A tryptophan on a helix, close to a run of β-strand residues, was the most distinctive feature of the binding site. The target was a bacterial DUF4911 domain-containing protein, and the binder was a nanobody (VHH) of 126 residues.

Target sequence: MVTYELVIDEPDIWFVQSVLDTADHICMVDKTTMAGPKGHMKVMLSEEAEEDFVYLVKKLWQSSSFTYGRI

Starting nanobody: QVQLVESGGGLVQAGDSLRLSCAASGRTSGIATMAWFRQAPGKEREFVAAIKWIDGSTYYADSVRGRFTISKDNAKNTVNLRMNSLKSEDTAIYYCAAAGFYDTRYIYTADDYHYWGQGTQVTVSS

Predicted structure:
Amino acid sequence: MVTYELVIDEPDIWFVQSVLDTADHICMVDKTTMAGPKGHMKVMLSEEAEEDFVYLVKKLWQSSSFTYGRI
Amino acid sequence: QVQLVESGGGLVQAGDSLRLSCAASGRTSGIATMAWFRQAPGKEREFVAAIKWIDGSTYYADSVRGRFTISKDNAKNTVNLRMNSLKSEDTAIYYCAAAGFYDTRYIYTADDYHYWGQGTQVTVSS
């Protein structure tokens, strides 16, 4: 089990959430905690799905502003 | 959308120093890592140096370690590469790159970076 954190500007959270929710065969959004103008979204996935998840996140990053990393 | 603009390239002599700058503009809040890559004629792009935005950690290719220094200016969203003791083999087009990842695992591979500048030429004559 692998956990990623995405740190997302508030206006983009809904879009990132909706994309990751659609990809429920790859990952599951655990929770998002707000810290000022940023949401800290925790995303859980299997080790087997990590490569697909990173590919998805790199594509998503082209249309939304966020940073990401494995925690 | 992020735009990266490099500056500071030029023609110098071996042993000289040169300072490159890369200014980021647009939606820069998504940038976690910035890097310099270079490409010499007939060669593949190669990693030079990177800096992680949040903690300032720096990473260098072995060929430049001890001679080049990467630094950042948070207020200006700018990354600098100070190049000391330049050699002819440092001749290349230097590219600035940016990415949203803060994992060290992705730092060294050009394909993991999504925004690129147009490049600035550095030529080191003997």

All structures and binding outcomes described here were predicted by computation, and none was measured. Residues are numbered sequentially along each chain, without an antibody numbering scheme.

In the starting model, the target's tryptophan, Trp61, met Gly30 of the nanobody's CDR1 loop and His114 and Tyr115 of its CDR3 loop. CDR3 also formed backbone hydrogen bonds with target Tyr68 and reached the helical residues Glu50, Val54 and Lys58. Each variant was made from the best design up to that point, called the parent, and compared with it.

## Variant 1: position 32

With histidine in place of Ala32 in CDR1, computed binding went down. The alanine's methyl group had rested against target Thr67, whereas the histidine variant could not be placed on the target with confidence. An imidazole ring may have been too bulky for the space, although there was no reliable structure to confirm this. Alanine was retained.

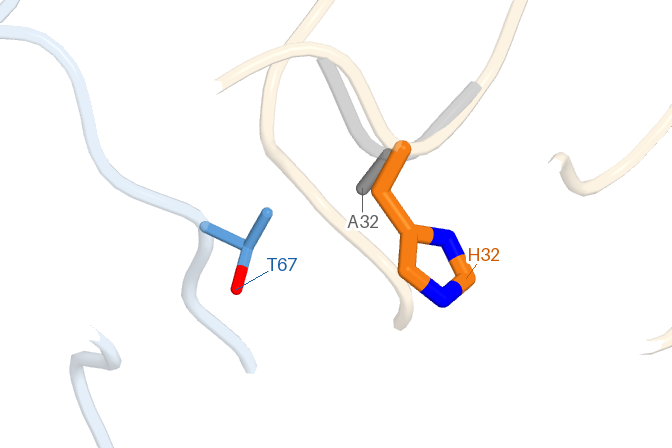
Histidine in place of Ala32 beside target Thr67, with the old side chain in gray, the new one in orange and the target residue in blue. Here and below, any dashes link polar atoms that lie close in one sampled model; the description keeps to bonds found in a majority of the models.

## Variant 2: position 106

Phenylalanine in place of Tyr106 in CDR3 left predicted binding about the same. The tyrosine had hydrogen-bonded to target Tyr4 and lain against Val54. Phenylalanine, which lacks the hydroxyl, lost the hydrogen bond but packed against both residues, suggesting that the bond was worth little or that the added packing replaced it. The parent was kept.

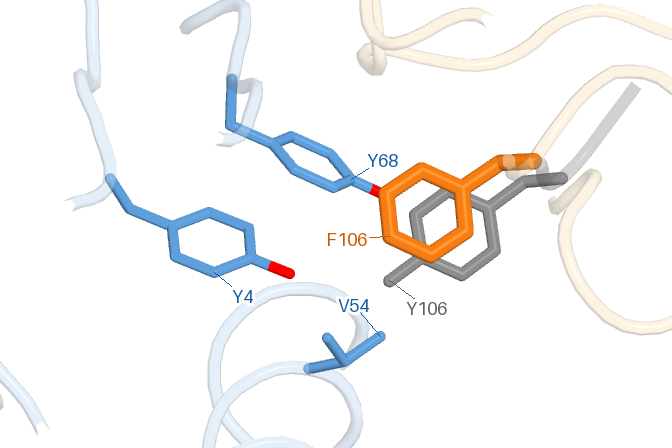
Phenylalanine in place of Tyr106, with target Tyr4, Val54 and Tyr68.

## Variant 3: position 105

The predicted effect of aspartate in place of Arg105 in CDR3 was neutral. Arginine had formed a hydrogen bond to target Tyr4 and a salt bridge with Glu50, but it also lay near the positive charge of target Arg70. Aspartate exchanged these contacts for a salt bridge with Arg70. Elsewhere, binder Asp103 gained contact with Arg70, and binder His114 lost its hydrogen bond to target Gln62. With target charges of both signs nearby, either residue could apparently find a partner. The substitution was not adopted.

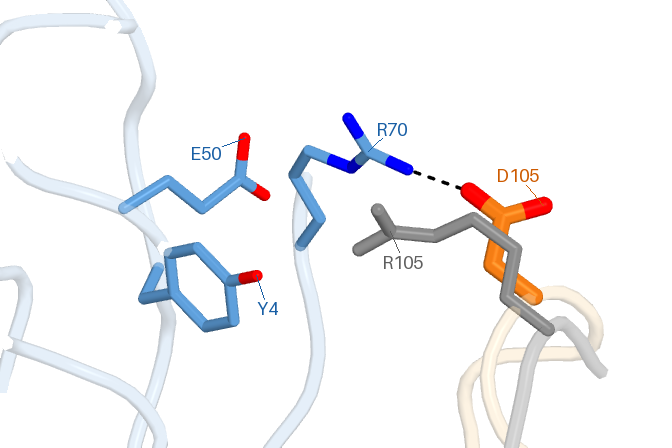
Aspartate in place of Arg105, with target Tyr4, Glu50 and Arg70.

## Variant 4: position 99

A variant with glycine in place of Ala99 in CDR3 was level with the parent by the score. Both residues only grazed target Trp61, so the methyl group seemed to contribute little to the interface. Alanine stayed.

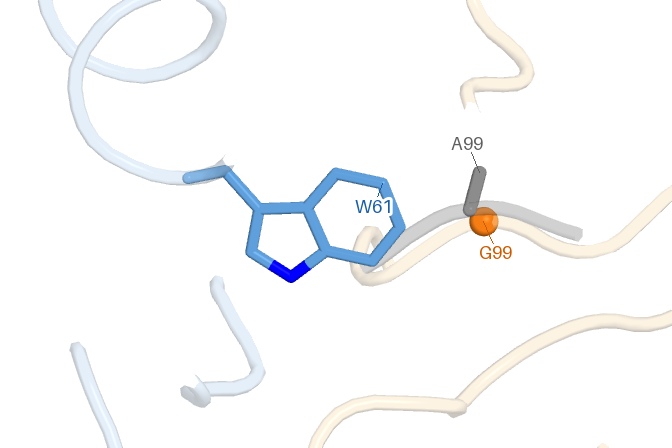
Glycine in place of Ala99, near target Trp61.

## Variant 5: position 101

Methionine in place of Phe101 in CDR3 made no appreciable difference to computed binding. The phenyl ring had packed against target Tyr68, and the flexible methionine reached Tyr4 and Val54 as well. However, hydrogen bonds were lost between binder Asp103 and the target Arg70 backbone, and between binder Tyr106 and target Tyr4. The gains and losses may have cancelled, and the parent was unchanged.

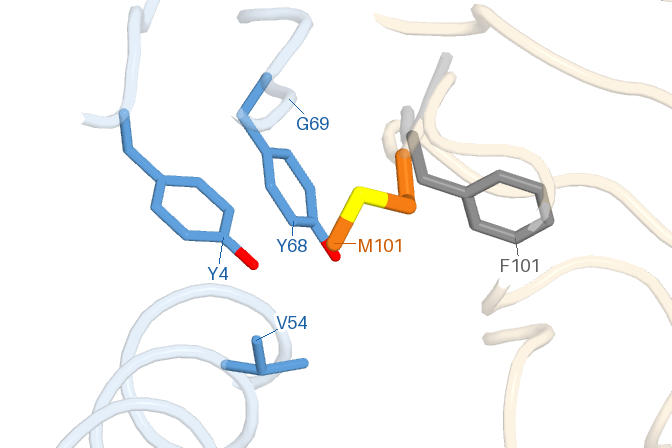
Methionine in place of Phe101, with target Tyr4, Val54, Tyr68 and Gly69.

## Variant 6: position 106

Arginine in place of Tyr106 was predicted to boost binding. Like the tyrosine, it hydrogen-bonded to target Tyr4 and packed against Val54, and it added a salt bridge with Glu50. Arginine carries its charge at the end of a hydrocarbon stem, which suits a surface where a nonpolar residue lies beside an acidic one. The new ion pair was the likeliest source of the gain, and this variant became the parent.

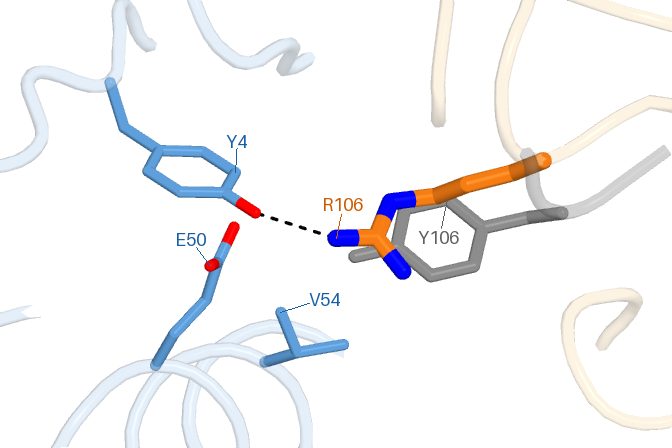
Arginine in place of Tyr106, with target Tyr4, Glu50 and Val54.

## Variant 7: positions 54 and 114

With serine in place of Ile54 in CDR2 and valine in place of His114 in CDR3, computed binding went up sharply. Binder position 54 made no consistent contact with the target before or after. In this parent His114 had touched only target Trp61, whereas valine nestled against Lys58, Trp61 and Gln62. Binder Tyr115 also gained packing with Gln62, while binder Arg105 ceased to pack against target Arg70.

A compact nonpolar side chain plausibly fitted well between the indole ring and the stems of the neighboring helical residues. Neither substitution was tested alone, however, so an indirect contribution from the serine could not be excluded. Both were carried forward.

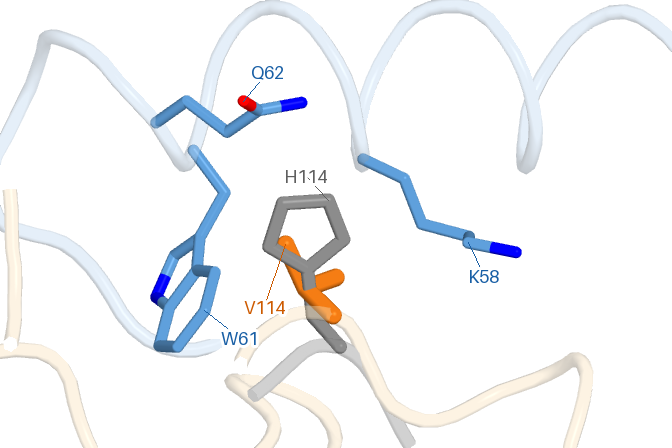
Valine in place of His114, with target Lys58, Trp61 and Gln62.

## Variant 8: position 99

Lysine in place of Ala99 had a strongly negative predicted effect. The alanine had made only glancing contact with target Trp61, and the lysine variant gave no dependable model of the complex. Since glycine had been tolerated here, the position probably lacked room for a long side chain or could not accommodate a charge. Slight contact with the target was thus no sign that a residue could be changed freely. The variant was discarded.

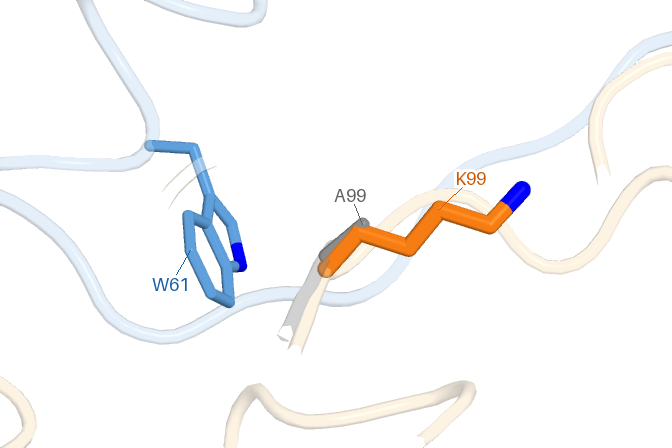
Lysine in place of Ala99, near target Trp61.

## Variant 9: positions 103 and 112

Isoleucine in place of Asp103, together with leucine in place of Asp112, gave a variant that was far inferior by the score. Within CDR3, Asp103 had lain against target Gly69 and hydrogen-bonded to the backbone of Arg70, while Asp112 had only brushed target Lys58. The variant's position on the target was uncertain. An isoleucine side chain cannot form hydrogen bonds, which offered one explanation, but either substitution might have disturbed the loop. Both aspartates were retained.

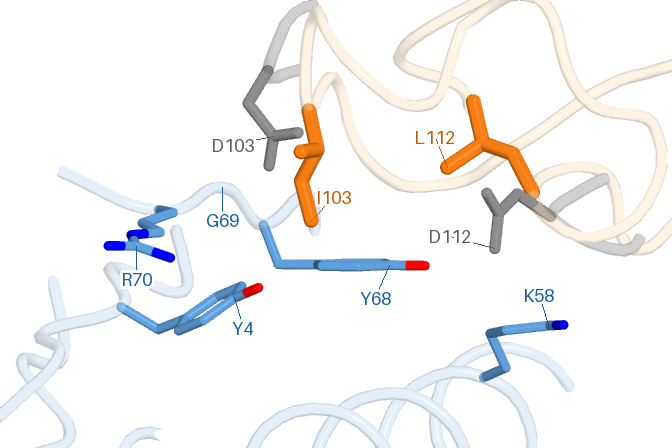
Isoleucine in place of Asp103 and leucine in place of Asp112, superimposed on the parent's pose, with target Lys58, Gly69 and Arg70 among the residues drawn.

## Variant 10: position 102

Leucine in place of Tyr102 in CDR3 was predicted to diminish binding greatly. The tyrosine had stretched along target Thr67, Tyr68 and Gly69, hydrogen-bonded to Glu5, and paired its backbone with that of Tyr68. No trustworthy arrangement emerged for the leucine variant. Its shorter, branched side chain had no polar group to offer Glu5 and may have lain poorly along the strand. The parent was kept.

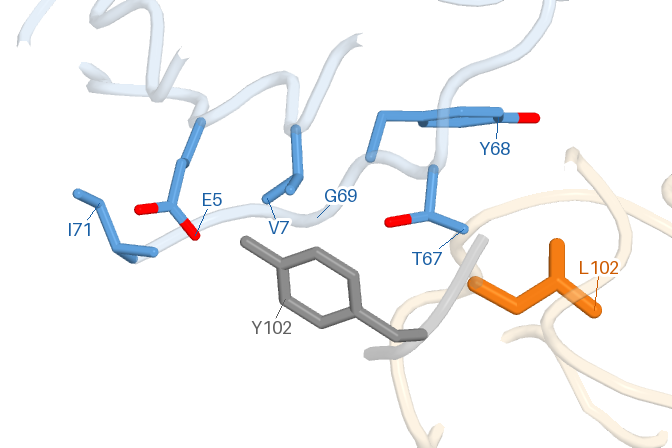
Leucine in place of Tyr102, superimposed on the parent's pose, with target Glu5, Val7, Thr67, Tyr68, Gly69 and Ile71.

## Variant 11: positions 103 and 105

With proline in place of Asp103 and threonine in place of Arg105, computed binding fell steeply. In the parent, Asp103 had engaged target Gly69 and the Arg70 backbone, and Arg105 had paired with target Glu50. The variant could not be modelled reliably on the target. Proline restricts the backbone and threonine cannot form a salt bridge, so either could have been responsible. The earlier tolerance of aspartate at position 105 pointed tentatively to the proline. Neither substitution was kept.

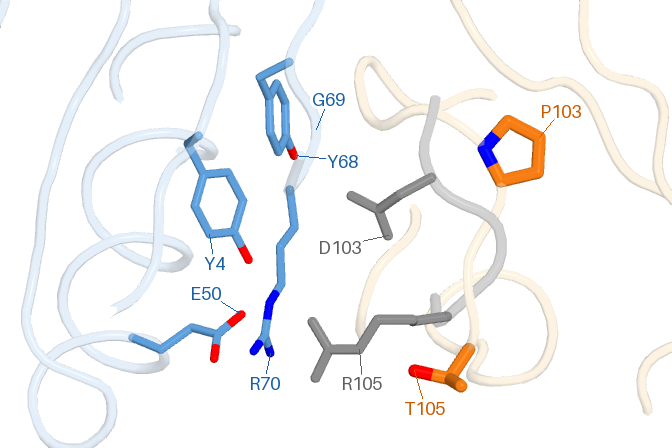
Proline in place of Asp103 and threonine in place of Arg105, with target Tyr4, Glu50, Tyr68, Gly69 and Arg70.

## Variant 12: position 30

The predicted effect of leucine in place of Gly30 in CDR1 was large and negative. Leucine preserved the backbone hydrogen bond to target Trp61 and added packing against Trp61 and Ser65. Elsewhere in the binder, however, Ser29 lost its hydrogen bond to Ser65, Ile31 lost contact with Trp61, and Arg105 gave up its salt bridge with target Glu50 while coming to rest against Arg70. Adding a side chain apparently displaced contacts that were worth more than the new ones. Glycine remained.

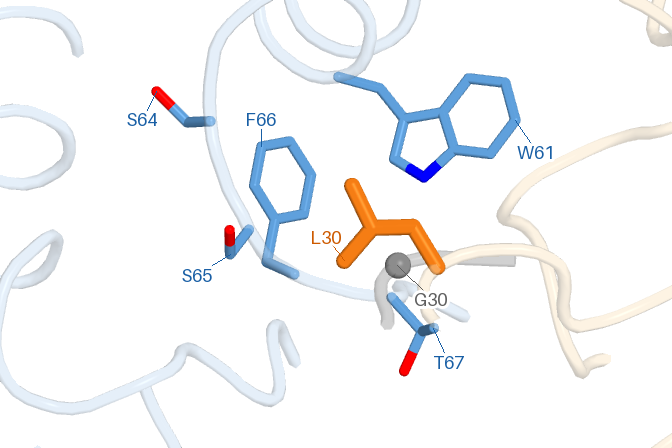
Leucine in place of Gly30, with target Trp61 and Ser64 through Thr67.

## Variant 13: position 32

Phenylalanine in place of Ala32 was far inferior by the score. The ring touched target Thr67, as alanine had, and the only other change was new packing between binder Arg105 and target Arg70. These contacts did not account for so large a loss, though crowding would have been consistent with the histidine result. The variant was set aside.

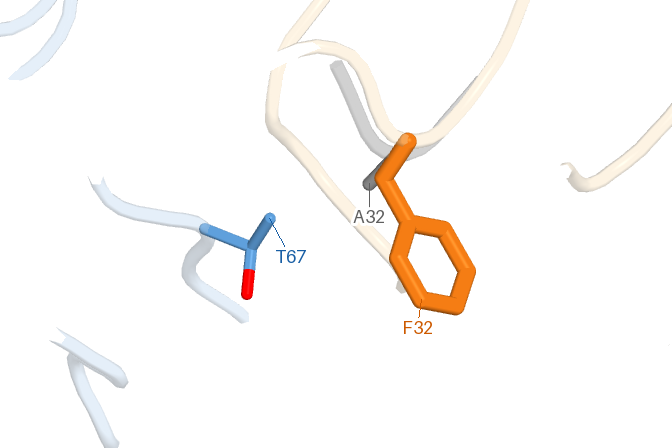
Phenylalanine in place of Ala32, beside target Thr67.

## Variant 14: position 114

Tyrosine in place of Val114 sent computed binding down markedly. Tyrosine still packed against target Lys58 and Trp61, but both it and binder Tyr115 lost their packing with Gln62. A new hydrogen bond from binder Arg105 to target Tyr4 and a salt bridge from binder Asp112 to Lys58 did not compensate. The large ring probably kept this end of CDR3 from settling closely on the helix. Valine was retained.

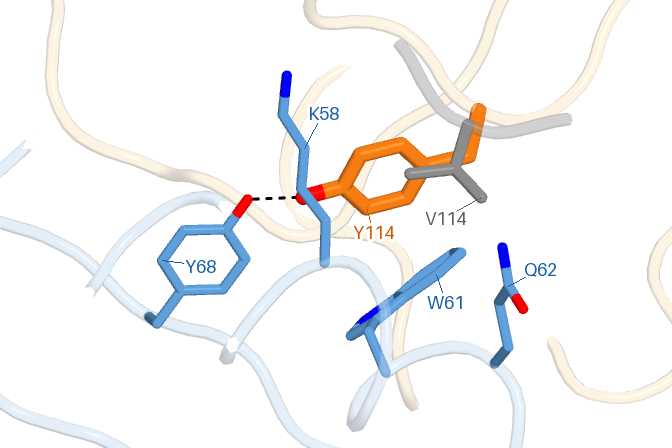
Tyrosine in place of Val114, with target Lys58, Trp61, Gln62 and Tyr68.

## Variant 15: position 102

Alanine in place of Tyr102 was predicted to diminish binding. The backbone pairing with target Tyr68 survived, but the hydrogen bond to Glu5 and the packing along Thr67 to Gly69 disappeared, implying that the side chain made its own contribution. The loss was milder than with leucine, so size alone did not explain this position, and an ill-fitting shape may have cost more than an empty space. The parent stood.

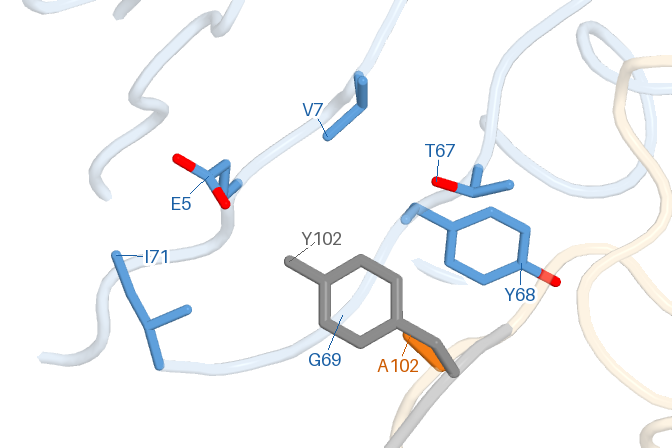
Alanine in place of Tyr102, with target residues including Glu5, Thr67, Tyr68 and Gly69.

## Variant 16: position 102

Arginine in place of Tyr102 had a positive predicted effect. It preserved the backbone pairing with target Tyr68 and the packing along Thr67 to Gly69. It also formed a salt bridge with Glu5 and hydrogen bonds to the Glu5 backbone and to both the backbone and side chain of Thr67. Nearby, binder Arg105 gained a hydrogen bond to target Tyr4.

Like tyrosine, and unlike leucine or alanine, arginine combines a long reach with a polar tip, and its positive charge probably made it a better match for the glutamate. This variant became the parent.

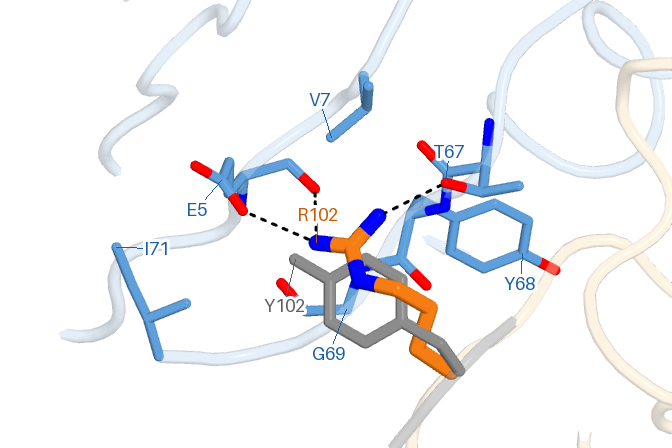
Arginine in place of Tyr102, with target residues including Glu5, Thr67, Tyr68 and Gly69.

## Variant 17: positions 106 and 111

With methionine in place of Arg106 and leucine in place of Asp111, both in CDR3, computed binding went down. Methionine maintained contact with target Val54 but lost the hydrogen bond to Tyr4 and the salt bridge with Glu50. Leucine kept the backbone hydrogen bond that Asp111 had made to target Lys58, and binder Asp112 gained a salt bridge with that lysine. The missing polar contacts at position 106 were the likelier cause, although the two substitutions were not separated. Neither was adopted.

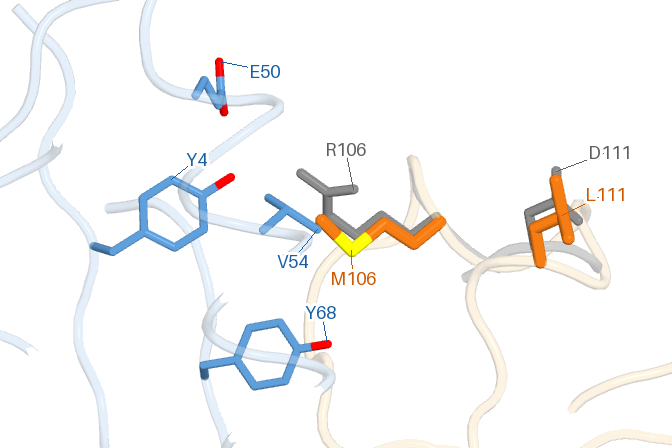
Methionine in place of Arg106 and leucine in place of Asp111, with target Tyr4, Glu50, Val54 and Tyr68.

## Variant 18: position 32

Isoleucine in place of Ala32 was predicted to diminish binding severely. Contact with target Thr67 persisted, and only the hydrogen bond from binder Arg105 to target Tyr4 was lost, which seemed too little to explain the result. Polar, aromatic and branched aliphatic replacements had all fared worse than alanine, making their greater bulk the most plausible common cause. Alanine was kept.

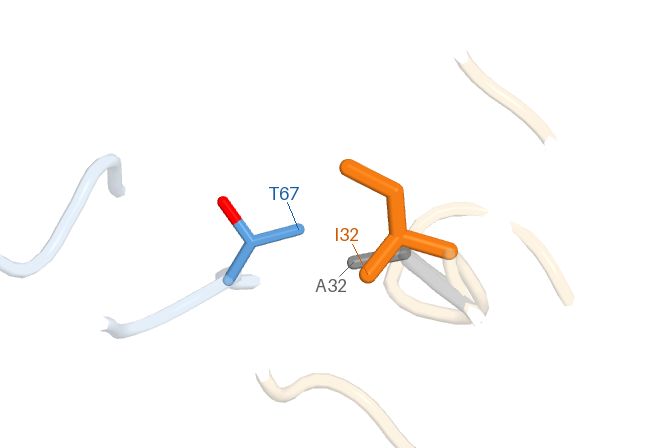
Isoleucine in place of Ala32, beside target Thr67.

## The resulting design

The best design was variant 16, which was far superior to the starting nanobody by the score and had a confidently predicted interface. It carried serine in place of Ile54, arginine in place of both Tyr102 and Tyr106, and valine in place of His114.

Final nanobody: QVQLVESGGGLVQAGDSLRLSCAASGRTSGIATMAWFRQAPGKEREFVAAIKWSDGSTYYADSVRGRFTISKDNAKNTVNLRMNSLKSEDTAIYYCAAAGFRDTRRIYTADDYVYWGQGTQVTVSS

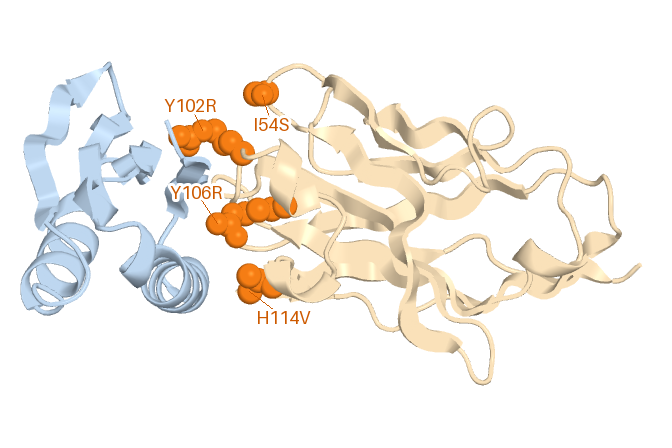
The whole final complex, with the target in pale blue, the binder in pale orange and the side chains that differ from the start as orange spheres.

The predictions favored a binder whose CDR3 paired with the backbone of target Tyr68 through positions 100 and 102, and whose side chains combined packing with complementary charge. Arginine did this at position 102, along the strand and toward target Glu5, and at position 106, against target Tyr4, Glu50 and Val54. At the helix, the favored arrangement was a compact valine at 114 beside Tyr115, together covering target Trp61 and Gln62, although valine's advantage over histidine was seen only alongside binder Ser54. There was some latitude at binder position 101, which accepted methionine, and at 105, which accepted a reversal of charge.

The predictions also favored keeping binder positions 30, 32 and 99 small and, on the evidence of paired substitutions only, keeping Asp103 against the target's Arg70 backbone. They disfavored added bulk at those small positions, a large ring at 114, and purely nonpolar side chains such as leucine or alanine at 102.